Interviewer: The target's only tryptophan lies in a loop beside a helix of mixed greasy and charged residues, and that loop and helix form our site. The protein is 4-gamma-L-glutamylamino-butanoyl-monooxygenase BtrO from Morganellaceae, possibly just one domain of it.

Target sequence: MSISVGYIRRLIIKIACETTGDDAEVLIERGRLEIPARDAIEFMVRLEALLDCTLGWSKYEHLSMEINHLAEIINKKLNAQSSDDLMPLSP

Starting minibinder, 91 residues: QRRREAAERLEGLEYLFEKLEALREEKEREEEASEEERERFREADALMEGLRVLFRKIADEIAAGDFDADPESLEVIREKMKRIAKIYYRA

A model of the two together, with the target as the first chain:
Amino acid sequence: MSISVGYIRRLIIKIACETTGDDAEVLIERGRLEIPARDAIEFMVRLEALLDCTLGWSKYEHLSMEINHLAEIINKKLNAQSSDDLMPLSP
Amino acid sequence: QRRREAAERLEGLEYLFEKLEALREEKEREEEASEEERERFREADALMEGLRVLFRKIADEIAAGDFDADPESLEVIREKMKRIAKIYYRA
Repeated sequence: MSISVGYIRRLIIKIACETTGDDAEVLIERGRLEIPARDAIEFMVRLEALLDCTLGWSKYEHLSMEINHLAEIINKKLNAQSSDDLMPLSP
Repeated sequence: QRRREAAERLEGLEYLFEKLEALREEKEREEEASEEERERFREADALMEGLRVLFRKIADEIAAGDFDADPESLEVIREKMKRIAKIYYRA
């Protein structure tokens, strides 16, 4: 199944707001995830559950990453699973 | 170092488990759940019970000084939580 970068980006924003309590408009304007370690495991587990995939993030640490960058990494990983291209997500 | 990282991962997983337990209680109180939803909630109940057993075992091992910080065991816990999250956090 091919999943667009735009869809993944929207999921990232939705889950980040739900786990951290951040306002969506603030997060969109900032463009960068800043998720405390306590919430990062929840964020990744929920994101993986919705995408039905494994992204390889298992550390208990603060997650700081550009939203568009994370969305593109995930998109490439998912497409590699369907097209046999390998671009693993590094924690 | 390795034990410290495993202990931190376990702490994050326990935090997520507490959130999933709270969600389970909320879902139990929903009177308008469809038969299909109730079937999925029963699956989540089984997974939650399995996790309670695993966490109890780990707590006993820690108390006895026998806790092995095996990364594979923590990954099993994480994967079970992902299955539960897929049930509870559906759209």

How do they meet?

Designer: Every structure and outcome here reflects a computed picture of the interface, with no laboratory measurement behind it. The binder's first helix lies against target R38, E42 and V45 and reaches loop residues S58 and Y60. Its third helix offers positive side chains to target E48 and D52. Each step edits the parent sequence, meaning the best design so far.

Interviewer: What does E8F+R9M do in the first helix?

Designer: It is predicted to weaken binding. Binder F8 rests on target Y60, as the glutamate does. Binder M9 lies against target I41 and S58 but loses arginine's hydrogen bond to the S58 backbone, a loss the greasy contact may not repay.

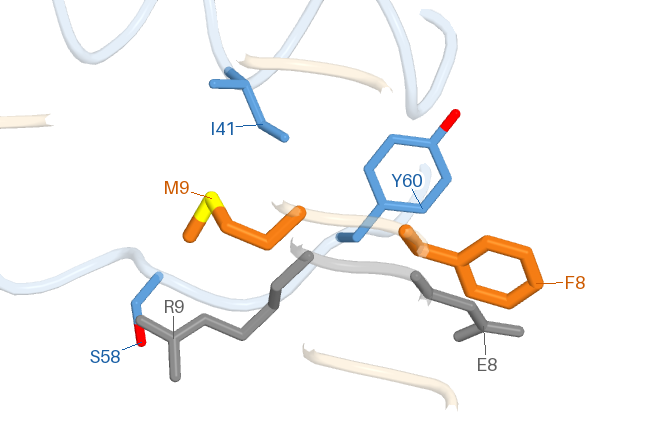
E8F+R9M near target I41, S58 and Y60, with old side chains gray, new ones orange and target residues blue. In every panel, a dashed line is a polar contact in that particular model; a bond that most other predictions lack is treated as absent in the text.

Interviewer: And G12A+R78F, in the first and third helices?

Designer: Computed binding goes down. Binder A12 settles against target I41, and binder F78 covers target I41, M44, V45 and E48. However, arginine's salt bridge to target E48 and hydrogen bond to the W57 backbone disappear, which suggests this spot needs some polar bonding.

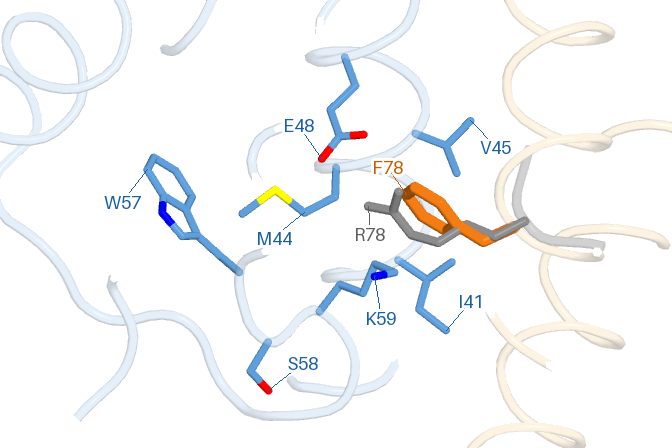
R78F among target I41, M44, V45, E48 and W57.

Interviewer: How does E8D+E75S+R78I fare?

Designer: It is far inferior by the score. The shorter binder D8 and S75 have no lasting partners, and I78 trades arginine's contacts for target Y60. Binder K82 also loses its hydrogen bonds to target C53 and T54, so the disturbance seems to spread along the third helix.

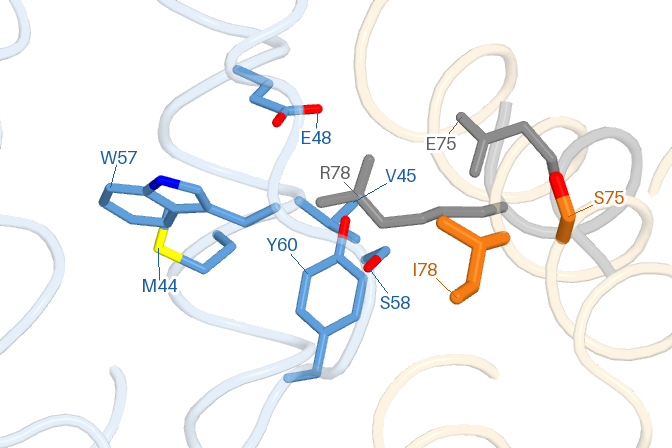
E75S+R78I near target E48, W57, S58 and Y60.

Interviewer: What about K82L+K86M in the third helix?

Designer: Computed binding drops sharply, and the binder cannot be placed reliably. In the parent sequence, K82 pairs with target E48 and hydrogen-bonds to T54 and the C53 backbone, while binder K86 pairs with target D52. Hydrophobic replacements cannot supply those bonds, which probably explains the drop.

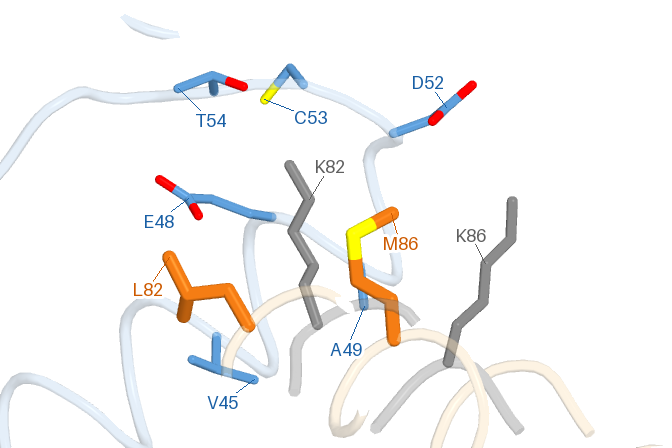
K82L+K86M beside target E48, D52, C53 and T54.

Interviewer: The next step is Y15I+E75R+E79K.

Designer: It is predicted to weaken binding greatly, leaving no dependable arrangement. It removes the binder ring that lies against target R38 and reverses charges at third-helix positions with little target contact. Either change could be responsible.

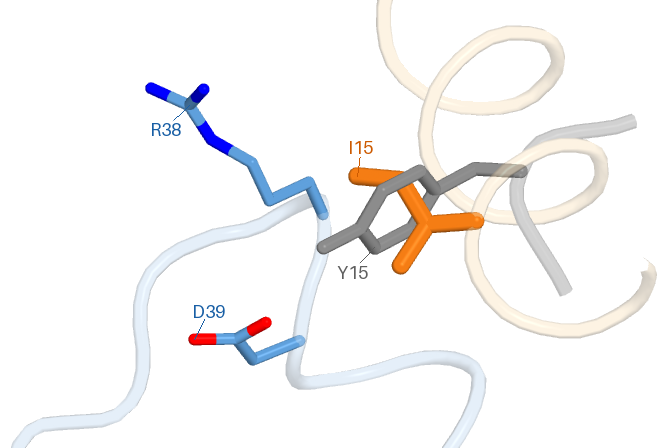
Y15I beside target R38 and D39.

Interviewer: What comes of Y15D+R78L?

Designer: Computed binding falls a long way. Binder D15 gains a salt bridge to target R38, but binder L78 gives up target V45, E48 and W57 for Y60. The binder shifts, and its K82 lets go of the target C53 backbone. A new charge pair does not guarantee a better interface.

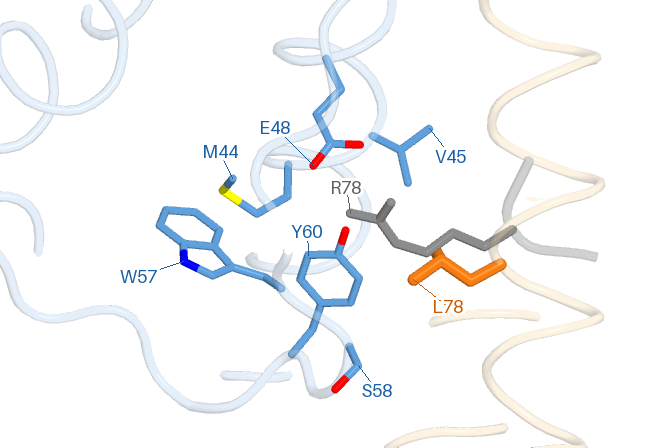
R78L near target V45, E48, W57 and Y60.

Interviewer: And L13E+L16F+E75D?

Designer: This is predicted to strengthen binding, and it becomes the parent sequence. In the first helix, F16 keeps leucine's contacts with target E42 and V45 and extends to R46, while binder E13 sits more fully against target I41. Binder D75 has no stable partner, K19 loses its packing on target E42, and binder K86 loses its salt bridge. The broad ring plausibly suits the valine and the carbon stems of its charged neighbours, though no edit is isolated here.

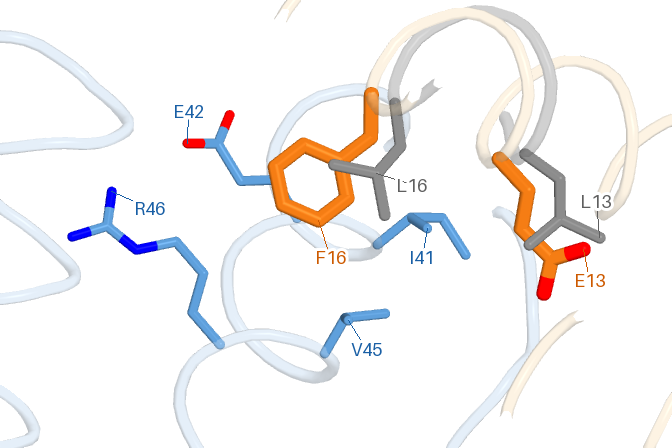
L13E+L16F against target I41, E42, V45 and R46.

Interviewer: From that parent sequence, what does F16E+K82M give?

Designer: A design far inferior by the score, with no trustworthy placement. Binder position 16 now carries a negative charge where the ring faces target E42, and binder M82 lacks the amino group that bonds to target E48, C53 and T54. Both helices probably lose their hold.

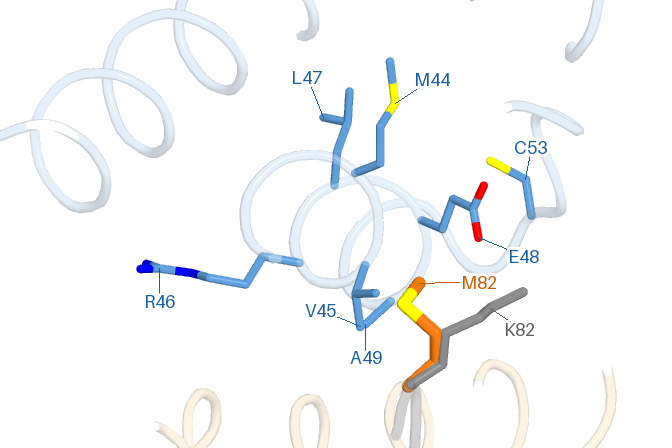
K82M overlaid on the earlier pose, near target E48, A49 and C53.

Interviewer: How about F16I+R78N?

Designer: Computed binding goes down steeply, and the binder's position is uncertain. Isoleucine may cover target E42, V45 and R46 less well than a flat ring, and the short, neutral asparagine cannot form a salt bridge with target E48.

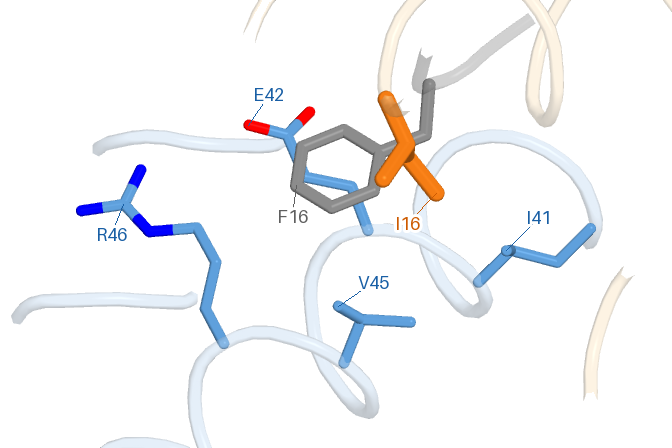
F16I near target I41, E42, V45 and R46.

Interviewer: And E11T+F16L?

Designer: Binding is predicted to weaken severely, with no convincing complex. Binder E11 has no lasting target contact, so suspicion falls on losing the ring. Still, the starting design docks with leucine there, so context may matter, or threonine may destabilize the first helix.

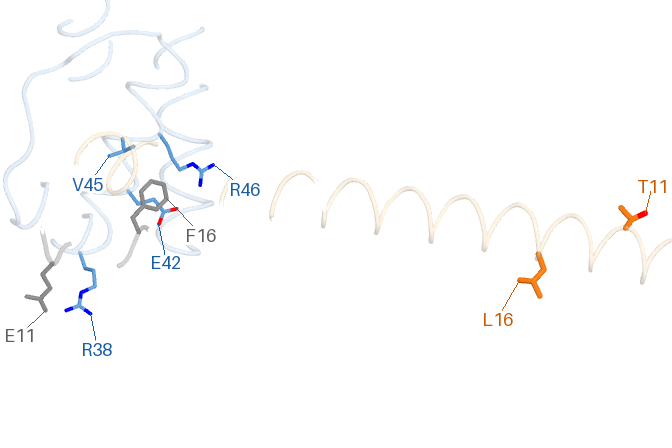
E11T+F16L overlaid on the earlier pose, near target R38, E42, V45 and R46.

Interviewer: What happens with F16I+K19R?

Designer: It is much inferior by the score, again without a reliable fit. Arginine keeps the charge that binder K19 offers target E42, so the missing F16 ring is the likelier cause, although arginine's different shape could contribute.

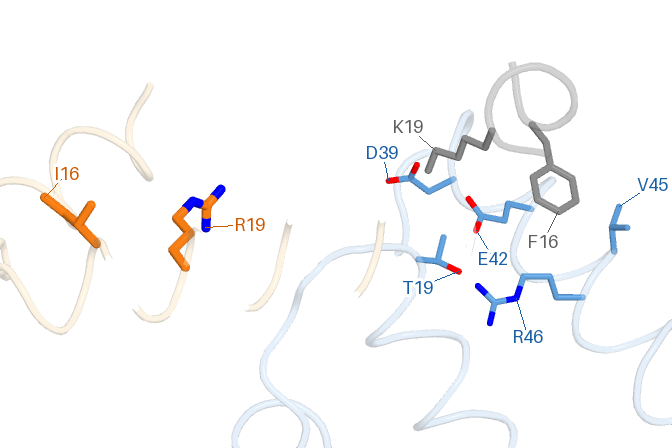
F16I+K19R overlaid on the earlier pose, near target D39, E42, V45 and R46.

Interviewer: Take E79T+A85K+Y89M, in the third helix and the loop after it.

Designer: Computed binding plunges, and no clear docking emerges. In the parent sequence, A85 grazes target V45 and A49, and binder Y89 leans on target R46. Lysine may crowd that space, while methionine may be a poor substitute for a ring against arginine.

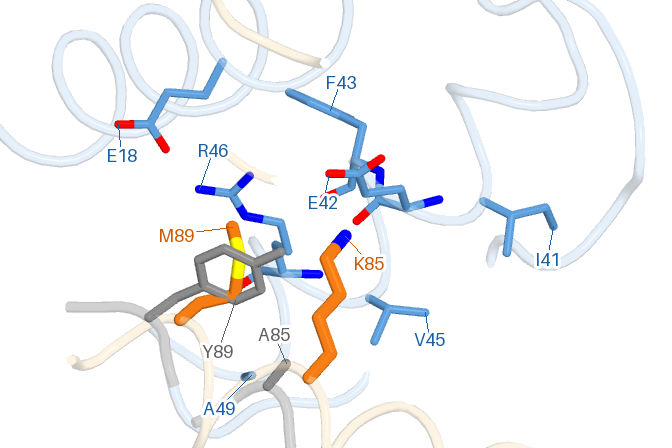
A85K+Y89M overlaid on the earlier pose, near target V45, R46 and A49.

Interviewer: What about E11K+R78Y?

Designer: Computed binding goes up, and both edits enter the parent sequence. Binder Y78 gives up arginine's salt bridge and its bond to target W57, but nestles against target M44, V45, E48 and Y60, hydrogen-bonding to E48 and the M44 backbone. Tyrosine seems to combine the packing seen with phenylalanine and the polar bonding that phenylalanine lacks. Elsewhere, binder E8, R9 and K19 gain packing on target A37, Y60 and E42 respectively, with R9 leaving target S58. Binder K11 has no steady partner, though an indirect contribution remains possible.

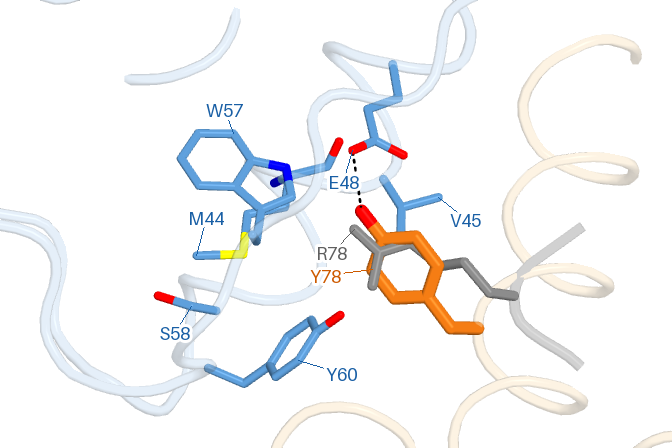
R78Y among target M44, V45, E48, W57 and Y60.

Interviewer: How does E5Q+Y15W+K19L compare?

Designer: It is far inferior by the score. The binder docks differently, with its W15 on the target's R9, I13 and I28, and its L19 on the target's R10 and I13. Binder Q5 stays unengaged. Losing the salt bridge to target E42 while adding greasy surface may favor this other patch.

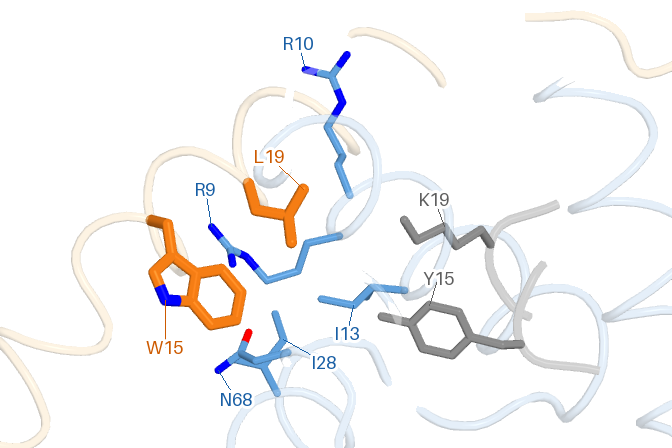
Y15W+K19L near target R9, R10, I13 and I28, with the old binder overlaid on the new pose.

Interviewer: And R9L+G12Q+K19N, all in the first helix?

Designer: That step is predicted to weaken binding substantially. Binder L9 and Q12 both meet target I41, and Q12 hydrogen-bonds to the target R38 backbone. But binder N19 hardly reaches target E42, and binder E8, E13 and Y15 lose their packing. The lost salt bridge, or bulk replacing glycine, may unseat the helix.

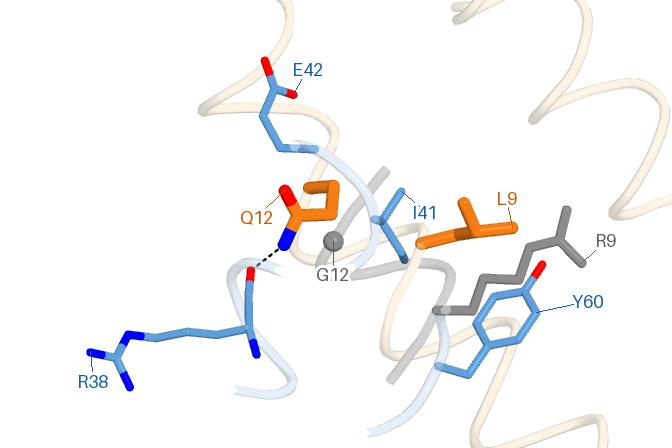
R9L+G12Q near target R38, I41 and Y60, with the old binder overlaid on the new pose.

Interviewer: What does D75H+Y78F+A85P do?

Designer: Computed binding falls heavily, and the binder has no credible placement. Phenylalanine lacks tyrosine's hydroxyl for bonding to target M44 and E48, and proline is likely to distort the third helix. Their effects cannot be separated from each other or from the histidine's.

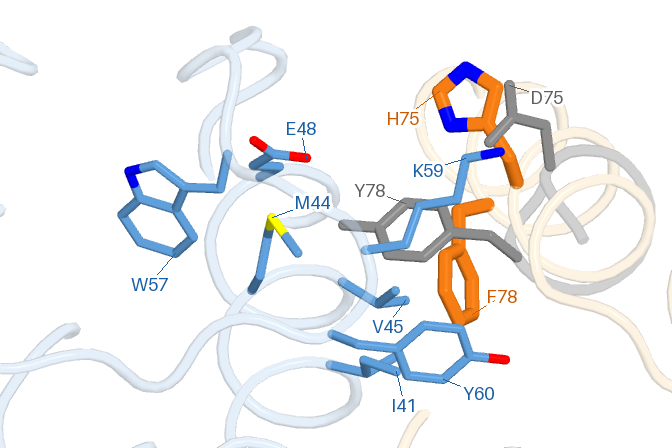
D75H+Y78F near target M44, V45, E48 and Y60.

Interviewer: What follows from E13D+F16V?

Designer: A large drop in computed binding. Binder D13 only brushes target I41 and Y60, while binder V16 keeps target I41 and E42 but misses V45 and R46. Binder Y15 and Y78 also lose target R38 and Y60 respectively. Both replacements appear too short for this surface.

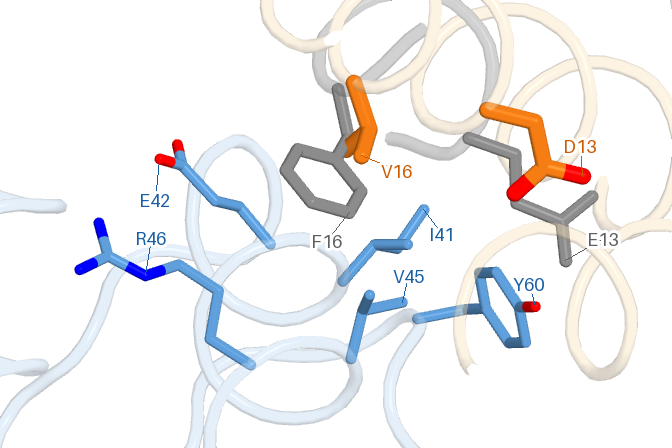
E13D+F16V beside target I41, E42, V45, R46 and Y60.

Interviewer: And Y15E+A85S?

Designer: It is markedly inferior by the score. Binder E15 scarcely meets target R38 despite their opposite charges, and binder S85 stays in only light contact. Packing on target A37 and Y60 is lost too. As with aspartate earlier, an acid seems a poor replacement for the ring, though neither is tried alone.

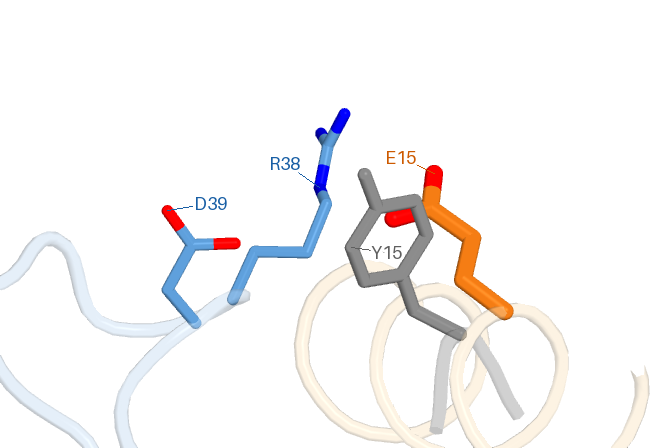
Y15E beside target R38 and D39.

Interviewer: Which design is best overall?

Designer: The one carrying E11K+L13E+L16F+E75D+R78Y. It is far superior to the start by the score, and its interface is predicted with confidence.

Final sequence: QRRREAAERLKGEEYFFEKLEALREEKEREEEASEEERERFREADALMEGLRVLFRKIADEIAAGDFDADPESLDVIYEKMKRIAKIYYRA

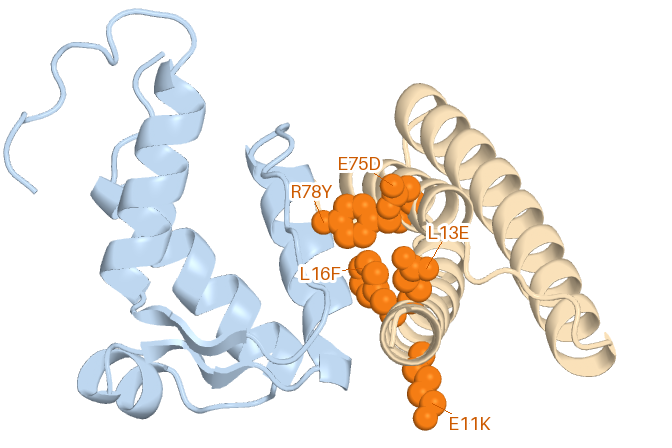
The whole final complex, with the target pale blue, the binder pale orange and side chains that differ from the start as orange spheres.

Interviewer: So what does this target want from a binder?

Designer: The predictions favor aromatic packing around target V45, bordered by polar bonds. On the binder's first helix, that means phenylalanine at 16 across target I41, E42, V45 and R46, tyrosine at 15 against target R38, enough length at 13 to reach target I41, and lysine at 19 for target E42.

On the third helix, they favor tyrosine at 78, which both packs and hydrogen-bonds at target M44 and E48, and lysine at 82 for target E48, C53 and T54. In support, binder M81, K86 and Y89 meet target V45, D52 and R46 respectively in the final complex.

They disfavor smaller side chains at binder 16, acids at 15, purely hydrophobic ones at 78 or 82, neutral ones at 19, bulk at 12 or 85, and proline in the third helix. Because the edits come in groups, each of these preferences is an inference.